Client: The target is the flavodoxin-like domain-containing protein from Companilactobacillus.

Target sequence: MKTLIVYYSKTGVVDKMAHFISTKLGDVVLYRIQTVHTYASGMYDAWDQAQVEIADNQMPELAGTLPNLDDYDNIIIGGPVWGFNPSNPILSYVRQNDFSNKNILAFWTYYDHDEKYASALHREVPTFNPKNGLELSMSLMDNDKLLNQNVDKWLQEGKFN

Starting minibinder: MSEELLEFIKKVVKESYEELKKGGSIYKILLRHGAKDIDIAYVALIYYVRKNHPEIKLKPNII

Structure prediction before any mutation:
């Protein structure tokens, strides 16, 4: 069973989690989404850039050649929570791709609080079932035992391993 | 931002100043104060604090 982990990571937190998740899978390819115009390293400047994109309803242009989804039965979509929603790069990616007939899992990272990410992603990717999401708080990611248990359970329930 | 939203945010920041300085959850603070539109209030609070209370180092969701 061939799995694609497609993810966006601004600060490297999601990238670290994508690599950790990949250690639990056999036949897996990682693809880190890049945007043509890089967000500022400063948090507030990046926040301002993201708010402009939202206000203009113009998600960022993605760089490079995206993986051909025909090569994968199983897709894991990873990204940070921005505000209370998927990050703008993830929205850009999912709006350009057809996930029909794919098994979808998703994971997302947050600092403050998450309430709406699963439902927002489901609206963009109808084949994603919100029950197949893994919500990763900063405290969970810092607890190796609990993180392992949650990832293993999530992959097992999603039938990805 | 509207005058009503601005007065709400001023009240929230005044009443939750110490909790915000300690890195308390913006979401939970706004919910406790009865924010009518949490998404709008979240953005408004971040901009208000950034402008008027730079000593408060917020950590909003954008990681």
């Amino acid at each position: 069973m061939k799995t694609l982990i497609v993810y966006y990571s601004k600060t490297g937190v999601v990238d670290k989690m994508a690599h950790f998740i990949s250690t639990k899978l056999g036949d897996v390819v990682l693809y880190r989404i890049q945007t043509v115009h890089t967000y500022a390293s400063g948090m507030y400047d990046a926040w301002d850039q993201a708010q402009v994109e939202i206000a203009d309803n113009q998600m960022p242009e993605l760089a490079g050649t995206l993986p051909n989804l025909d090569d994968y039965d199983n897709i894991i979509i990873g990204g940070p929570v921005w505000g209370f929603n998927p990050s703008n790069p993830i929205l850009s990616y999912v709006r350009q791709n057809d996930f029909s007939n794919k098994n979808i899992l998703a994971f997302w990272t947050y600092y403050d609080h998450d309430e709406k990410y699963a439902s927002a992603l489901h609206r963009e990717v109808p084949t994603f079932n919100p029950k197949n999401g893994l919500e990763l708080s900063m405290s969970l990611m810092d607890n190796d035992k609990l993180l392992n248990q949650n990832v293993d359970k999530w992959l097992q329930e999603g039938k990805f391993n | 931002m509207s005058e009503e939203l601005l007065e709400f945010i001023k009240k929230v920041v005044k009443e939750s100043y110490e909790e915000l300085k300690k890195g308390g959850s913006i979401y939970k603070i706004l919910l406790r104060h009865g924010a009518k539109d949490i998404d709008i209030a979240y953005v408004a609070l971040i901009y208000y604090v950034r402008k008027n209370h730079p000593e408060i180092k917020l950590k909003p969701n954008i990681i």

Consultant: Every structure and binding outcome here is a prediction, with no experiment behind it.

Client: The first substitution is Y47H. The binder's Y47, in helix 3, rests on target W47 and hydrogen-bonds to target D48. Would switching to this variant improve predicted binding?

Consultant: No, it's a lateral change, so the starting sequence remains the working design. Histidine makes no lasting contact with the target, which suggests the tyrosine's contacts contribute little.

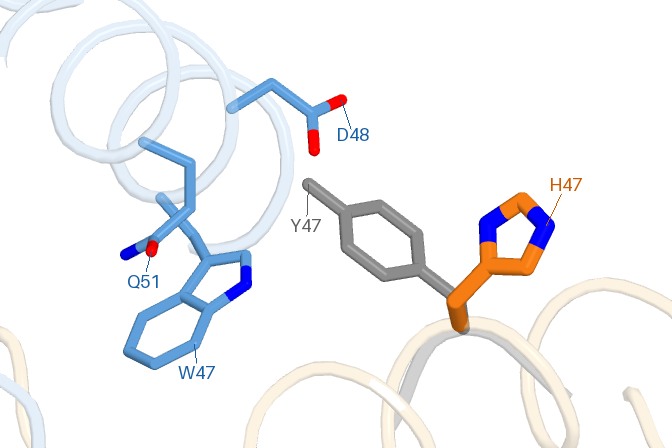
Y47H beside target W47, D48 and Q51, with the old side chain gray, the new one orange and target residues blue. These views use one predicted model apiece and draw its polar contacts as dashes; some don't hold up in repeat predictions, and the text doesn't count them.

Client: Would you keep or drop Y47V, which removes that same tyrosine from target W47 and D48?

Consultant: Either way; predicted binding doesn't shift, and Y47 stays. Valine also fails to engage the target, so an aromatic ring seems unnecessary here.

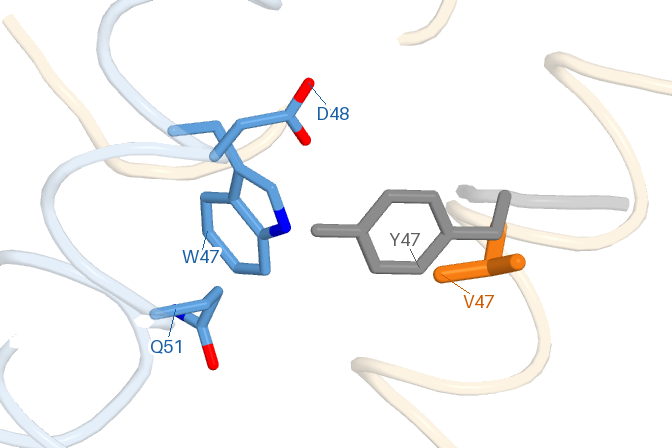
Y47V with target W47, D48 and Q51.

Client: In the binder's tail, I62 lies against target M43, A46, W47 and W82. Tell me plainly whether I62M helps or harms.

Consultant: Neither, in the predictions, so I62 remains. Methionine meets the same residues, and one aliphatic side chain apparently serves as well as the other in this hydrophobic pocket.

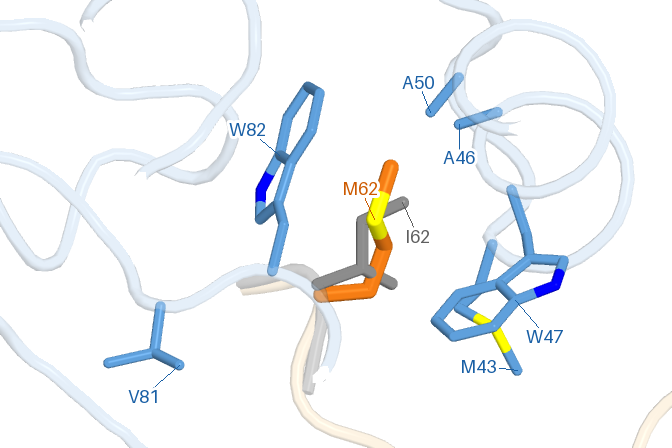
I62M among target M43, A46, W47, A50, V81 and W82.

Client: The binder's loop residue L58 only grazes target M43 and Y44. Is it true that L58F would leave binding unaffected?

Consultant: Yes, predicted binding is essentially unaffected, and L58 stays. The backbone of F58 hydrogen-bonds to target Y44, but the ring finds no packing of its own, and the binder's Y47 loses its contacts.

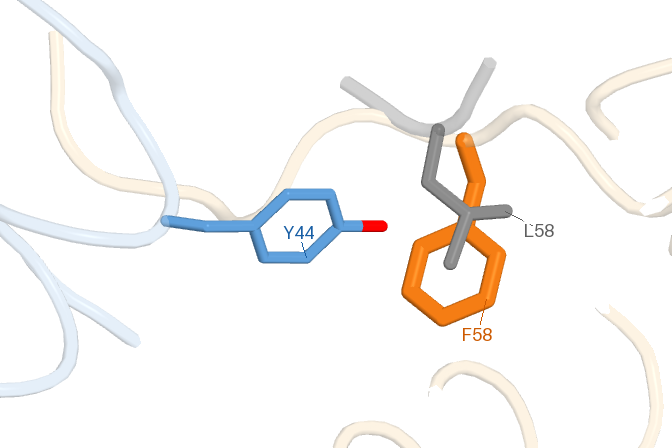
L58F near target Y44.

Client: The tail's N61 nestles against target V81, W82 and G83, and hydrogen-bonds to the backbone of G83, Y111, D112 and H113. Would N61S improve on the working design?

Consultant: No, it's predicted to be a sideways move, so N61 remains. Serine keeps the bonding to target G83, adds V81 as a hydrogen-bond partner and reaches Y111 through its backbone, while losing D112 and H113. A small polar residue can probably satisfy these loops in more than one way.

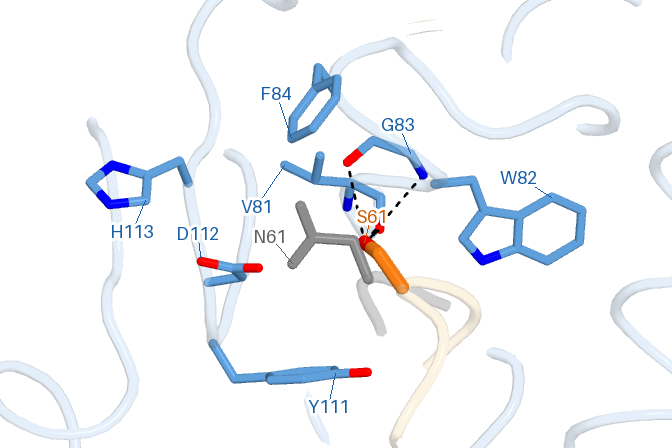
N61S with target V81, W82, G83, F84 and Y111 to H113.

Client: In binder helix 2, Y27 leans on target F84 and H113 and hydrogen-bonds to E115, while its backbone bonds to D112. Keep or drop Y27F?

Consultant: Either would do; computed binding holds level, and Y27 stays. Phenylalanine retains the packing and backbone bond, and also touches target E115 and K116. The hydroxyl looks dispensable.

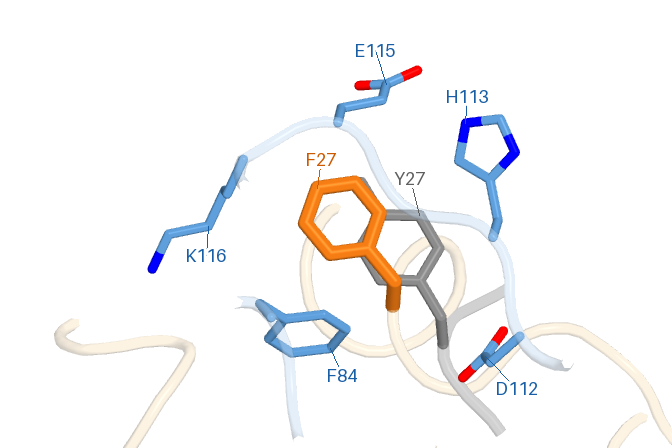
Y27F against target F84, D112, H113, E115 and K116.

Client: The binder's R50, in helix 3, lies on target Y44 and forms salt bridges with D45 and D48. Does R50M help or harm?

Consultant: Neither, really, as modelled, so R50 is retained. Methionine gives up the salt bridges but still covers target Y44. Exposed ion pairs often add little, because water competes for both charges.

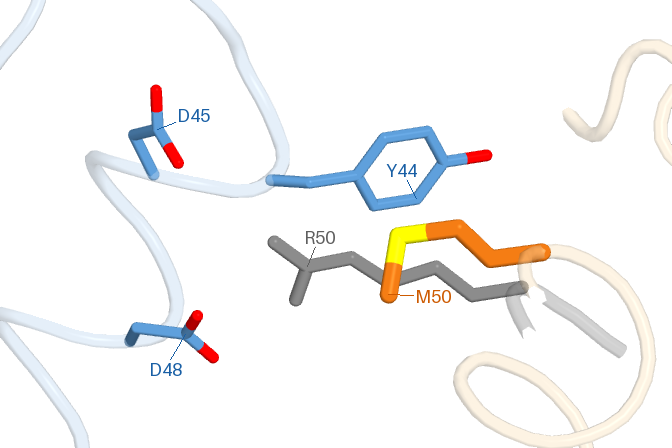
R50M near target Y44, D45 and D48.

Client: In the same helix, I38 touches target F84. Would I38R leave binding unaffected?

Consultant: Yes, no real change is expected, and I38 stays. Arginine also rests on target F84, perhaps using its hydrocarbon stem while its charge stays in water.

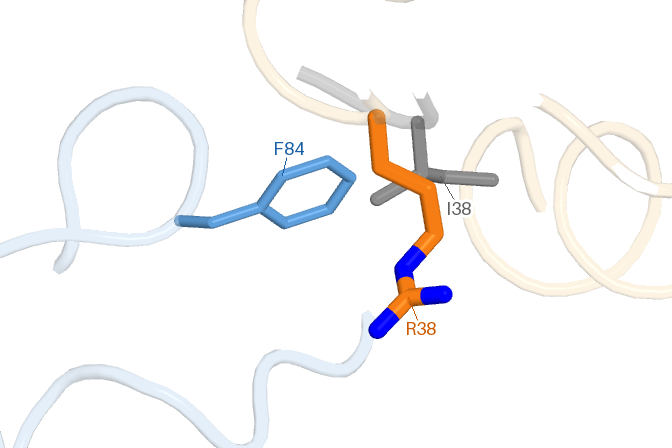
I38R beside target F84.

Client: Would I38V, shortening that isoleucine next to target F84, give a better binder?

Consultant: No, the predictions put it about level, and I38 remains. Valine still reaches target F84, so this contact seems undemanding about size.

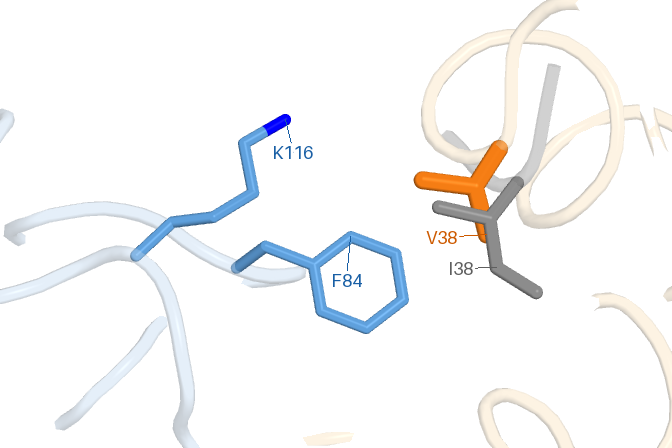
I38V with target F84 and K116.

Client: Y47E puts an acid where the binder's tyrosine meets target W47 and D48. Keep it or drop it?

Consultant: Either way; modelled binding doesn't move, so Y47 stays. Like histidine and valine, glutamate forms no persistent contact. It may avoid target D48 by facing the solvent.

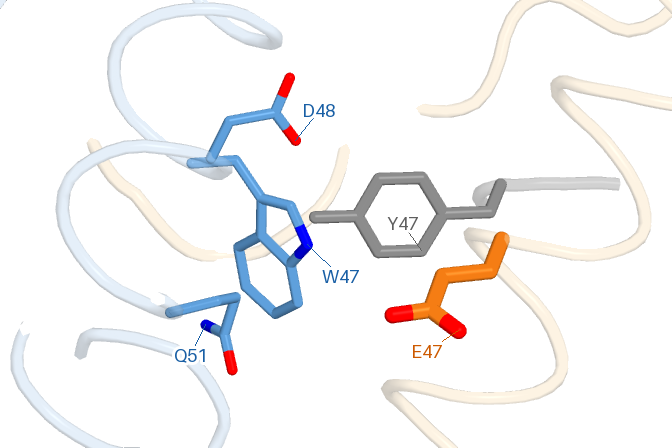
Y47E near target W47, D48 and Q51.

Client: The binder's I46, in helix 3, sits against target Y44 and W47. Is I46V a help or a harm?

Consultant: Neither is predicted, and I46 remains. Valine touches both rings, so the missing methyl group probably matters little.

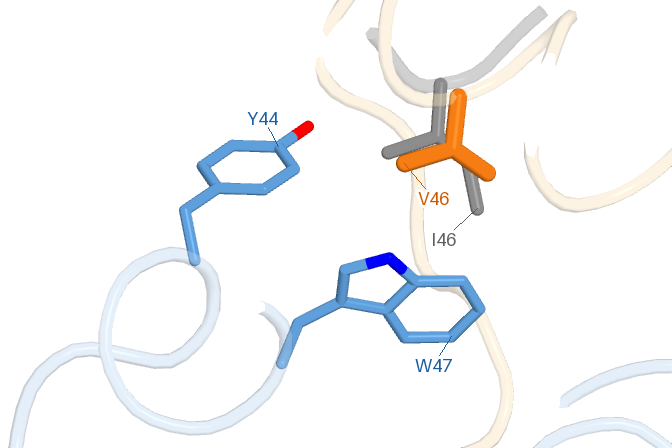
I46V against target Y44 and W47.

Client: R50I replaces the arginine that contacts target Y44, D45 and D48. Is it true that binding wouldn't change?

Consultant: Yes, it's essentially the same in the predictions, so R50 stays. Isoleucine, like methionine, keeps only the Y44 contact, suggesting that nonpolar packing can stand in for the salt bridges.

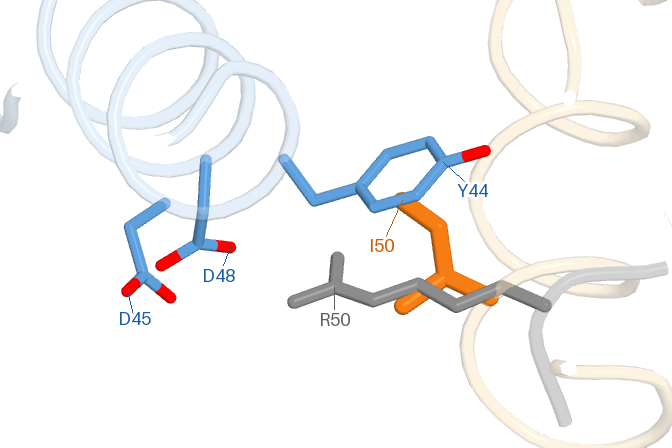
R50I with target Y44, D45 and D48.

Client: I62F changes the tail isoleucine lying against target M43, A46, W47 and W82. Should it replace the working design?

Consultant: Yes, it's a predicted improvement and becomes the working design. Phenylalanine keeps target A46, W47 and W82, leaves M43, and reaches K10 and A50. A broad, rigid ring probably fills this tryptophan-lined pocket better than isoleucine or methionine. The gain comes even though the binder's Y47 loses its contacts.

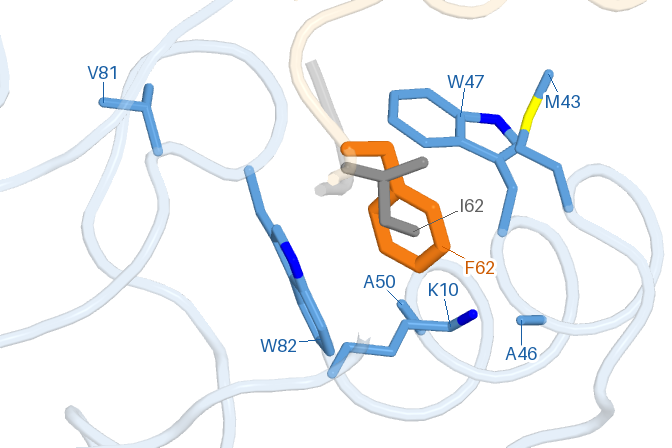
I62F among target K10, M43, A46, W47, A50, V81 and W82.

Client: Nearby in the binder's tail, P60 touches target M43. Would you keep or drop P60L?

Consultant: Keep it; predicted binding improves greatly, and L60 joins F62 in the working design. Leucine spans target M43, Y44 and W47. It likely buries hydrophobic surface that proline's compact ring covers poorly, and freeing the backbone may also help the tail settle.

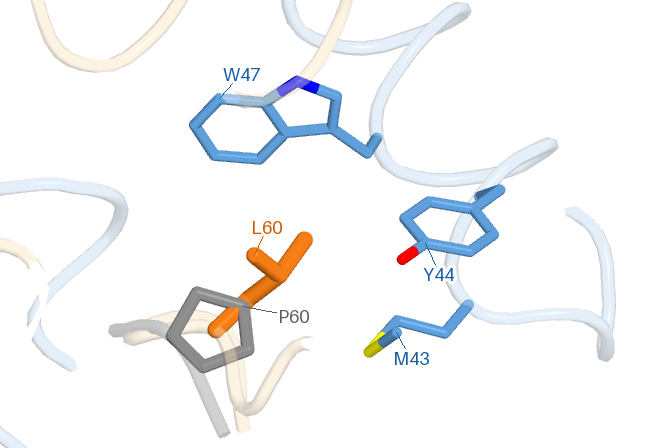
P60L against target M43, Y44 and W47.

Client: The binder's R50 now rests on target Y44 and pairs with D48. Plainly, does R50N help or harm?

Consultant: It harms predicted binding, so R50 stays. Asparagine still touches target Y44, but the salt bridge goes, and the binder's L60 loses target W47. Methionine and isoleucine shed the charge without penalty, so the trouble may be that a short polar residue covers Y44 poorly. Those variants precede F62 and L60, though, which weakens the comparison.

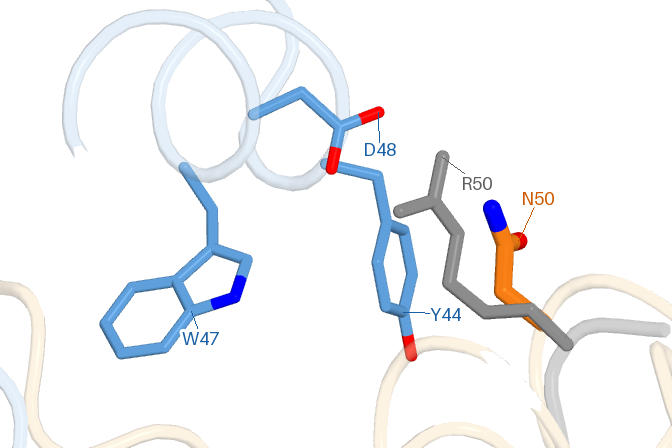
R50N near target Y44, W47 and D48.

Client: In the loop before binder helix 2, S25 hydrogen-bonds to target D112. Would S25D leave binding unaffected?

Consultant: No, predicted binding drops sharply, and S25 remains. Aspartate puts a negative charge against target D112 in place of the hydrogen bond, and the backbone of binder Y27 loses its bond to D112 too. Repulsion probably disturbs this whole attachment point.

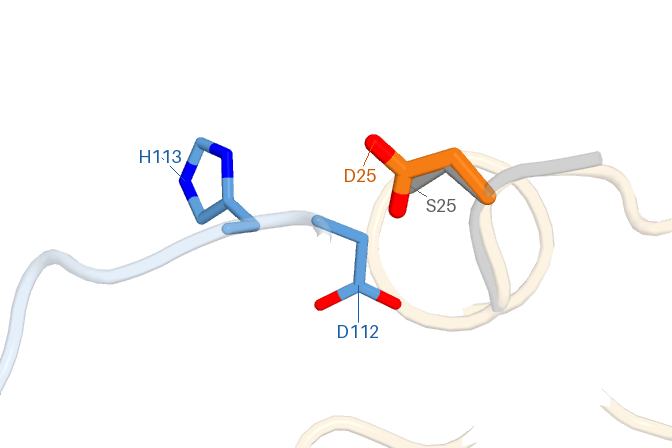
S25D beside target D112 and H113.

Client: The binder's last residue, I63, currently holds target T11 through backbone hydrogen bonds. Would I63E be a step up?

Consultant: Yes, an improvement is predicted, and E63 enters the working design. Glutamate keeps those bonds, adds a side-chain hydrogen bond to target T11 and lies against M138. The backbone of binder F62 also gains a bond to target K10. A polar side chain seems to fasten the tail to this loop more securely.

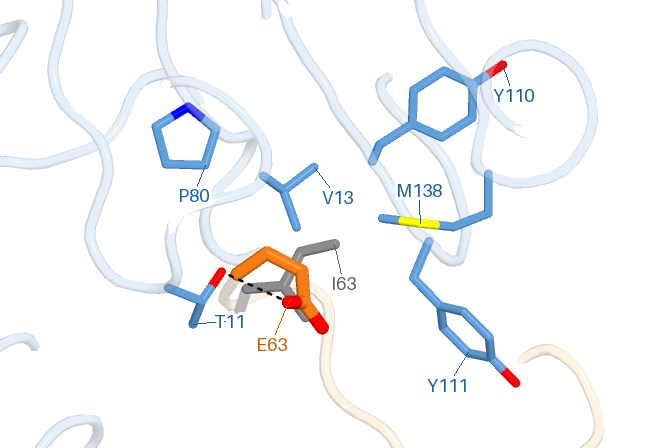
I63E with target T11, V13, P80, Y110, Y111 and M138.

Client: The binder's N61 touches target G83 and D112 and still bonds to the backbone of G83, Y111, D112 and H113. Keep or drop N61Y?

Consultant: Drop it; predicted binding suffers badly, so N61 stays. Tyrosine lies against target Y110, Y111 and M138 instead, with none of those hydrogen bonds. The backbones of binder I26 and Y27 also let go of target D112. Since serine is tolerated in the starting design, the ring is probably too bulky for this polar niche.

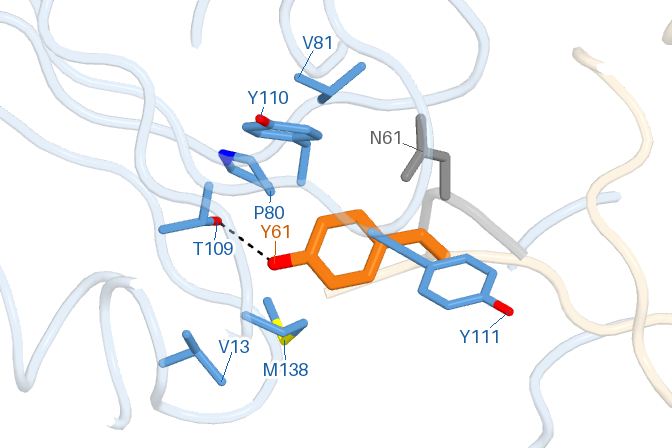
N61Y among target V13, P80, V81, T109, Y110, Y111 and M138.

Client: In binder helix 3, D39 hydrogen-bonds to target N85 and lies against K116, forming a salt bridge. Does D39Y help or harm?

Consultant: It harms, according to the predictions, and D39 is retained. Tyrosine rests on target F84 and K116 but loses both polar interactions. The added packing apparently cannot replace an acid matched to a lysine and a hydrogen-bond donor.

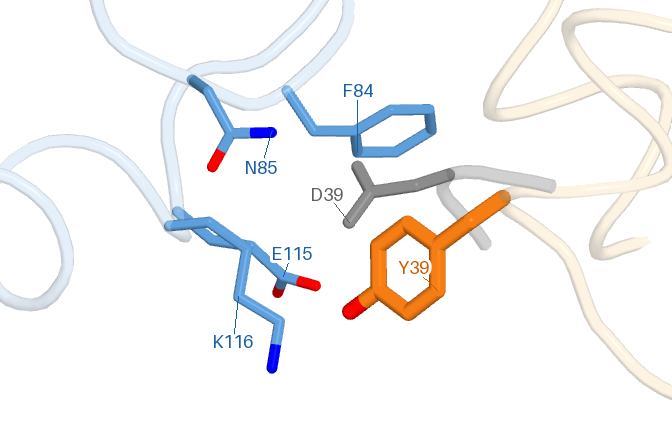
D39Y near target F84, N85, E115 and K116.

Client: Which design comes out best overall?

Consultant: The one carrying P60L, I62F and I63E. Its interface is modelled with confidence, and it is predicted to bind far better than the start.

Final minibinder: MSEELLEFIKKVVKESYEELKKGGSIYKILLRHGAKDIDIAYVALIYYVRKNHPEIKLKLNFE

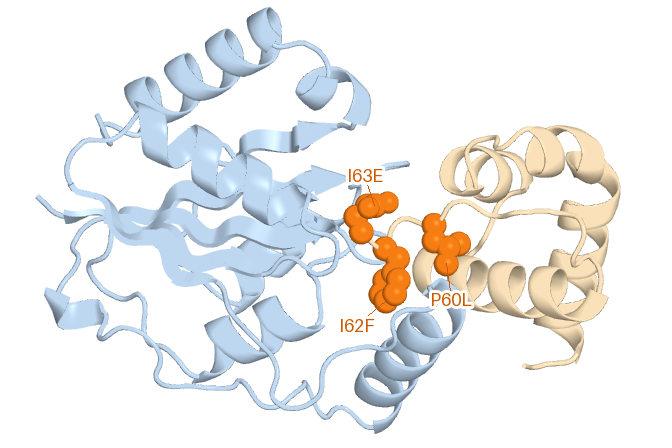
The final complex, with the target pale blue, the binder pale orange and side chains that differ from the start as orange spheres.

Client: So what does this target want from a binder?

Consultant: The predictions favor a closely fitted tail. That means leucine at binder position 60, across target M43, Y44 and W47, and an aromatic ring at 62, against target W47 and W82. Position 61 suits a small polar residue that bonds to the target backbone around G83, and glutamate at 63 engages target T11.

Elsewhere, they favor serine at binder position 25, with the backbone of 26 and 27 also gripping target D112, and aspartate at 39 facing target N85 and K116. Position 50 suits arginine over target Y44, though methionine and isoleucine serve in the starting design. There, positions 38 and 47 accept varied side chains, and 27, 46 and 58 tolerate conservative changes.

The substitutions to avoid, on these predictions, are an acid at 25 beside target D112, a bulky ring in place of the polar contacts at 61 or 39, and asparagine at 50.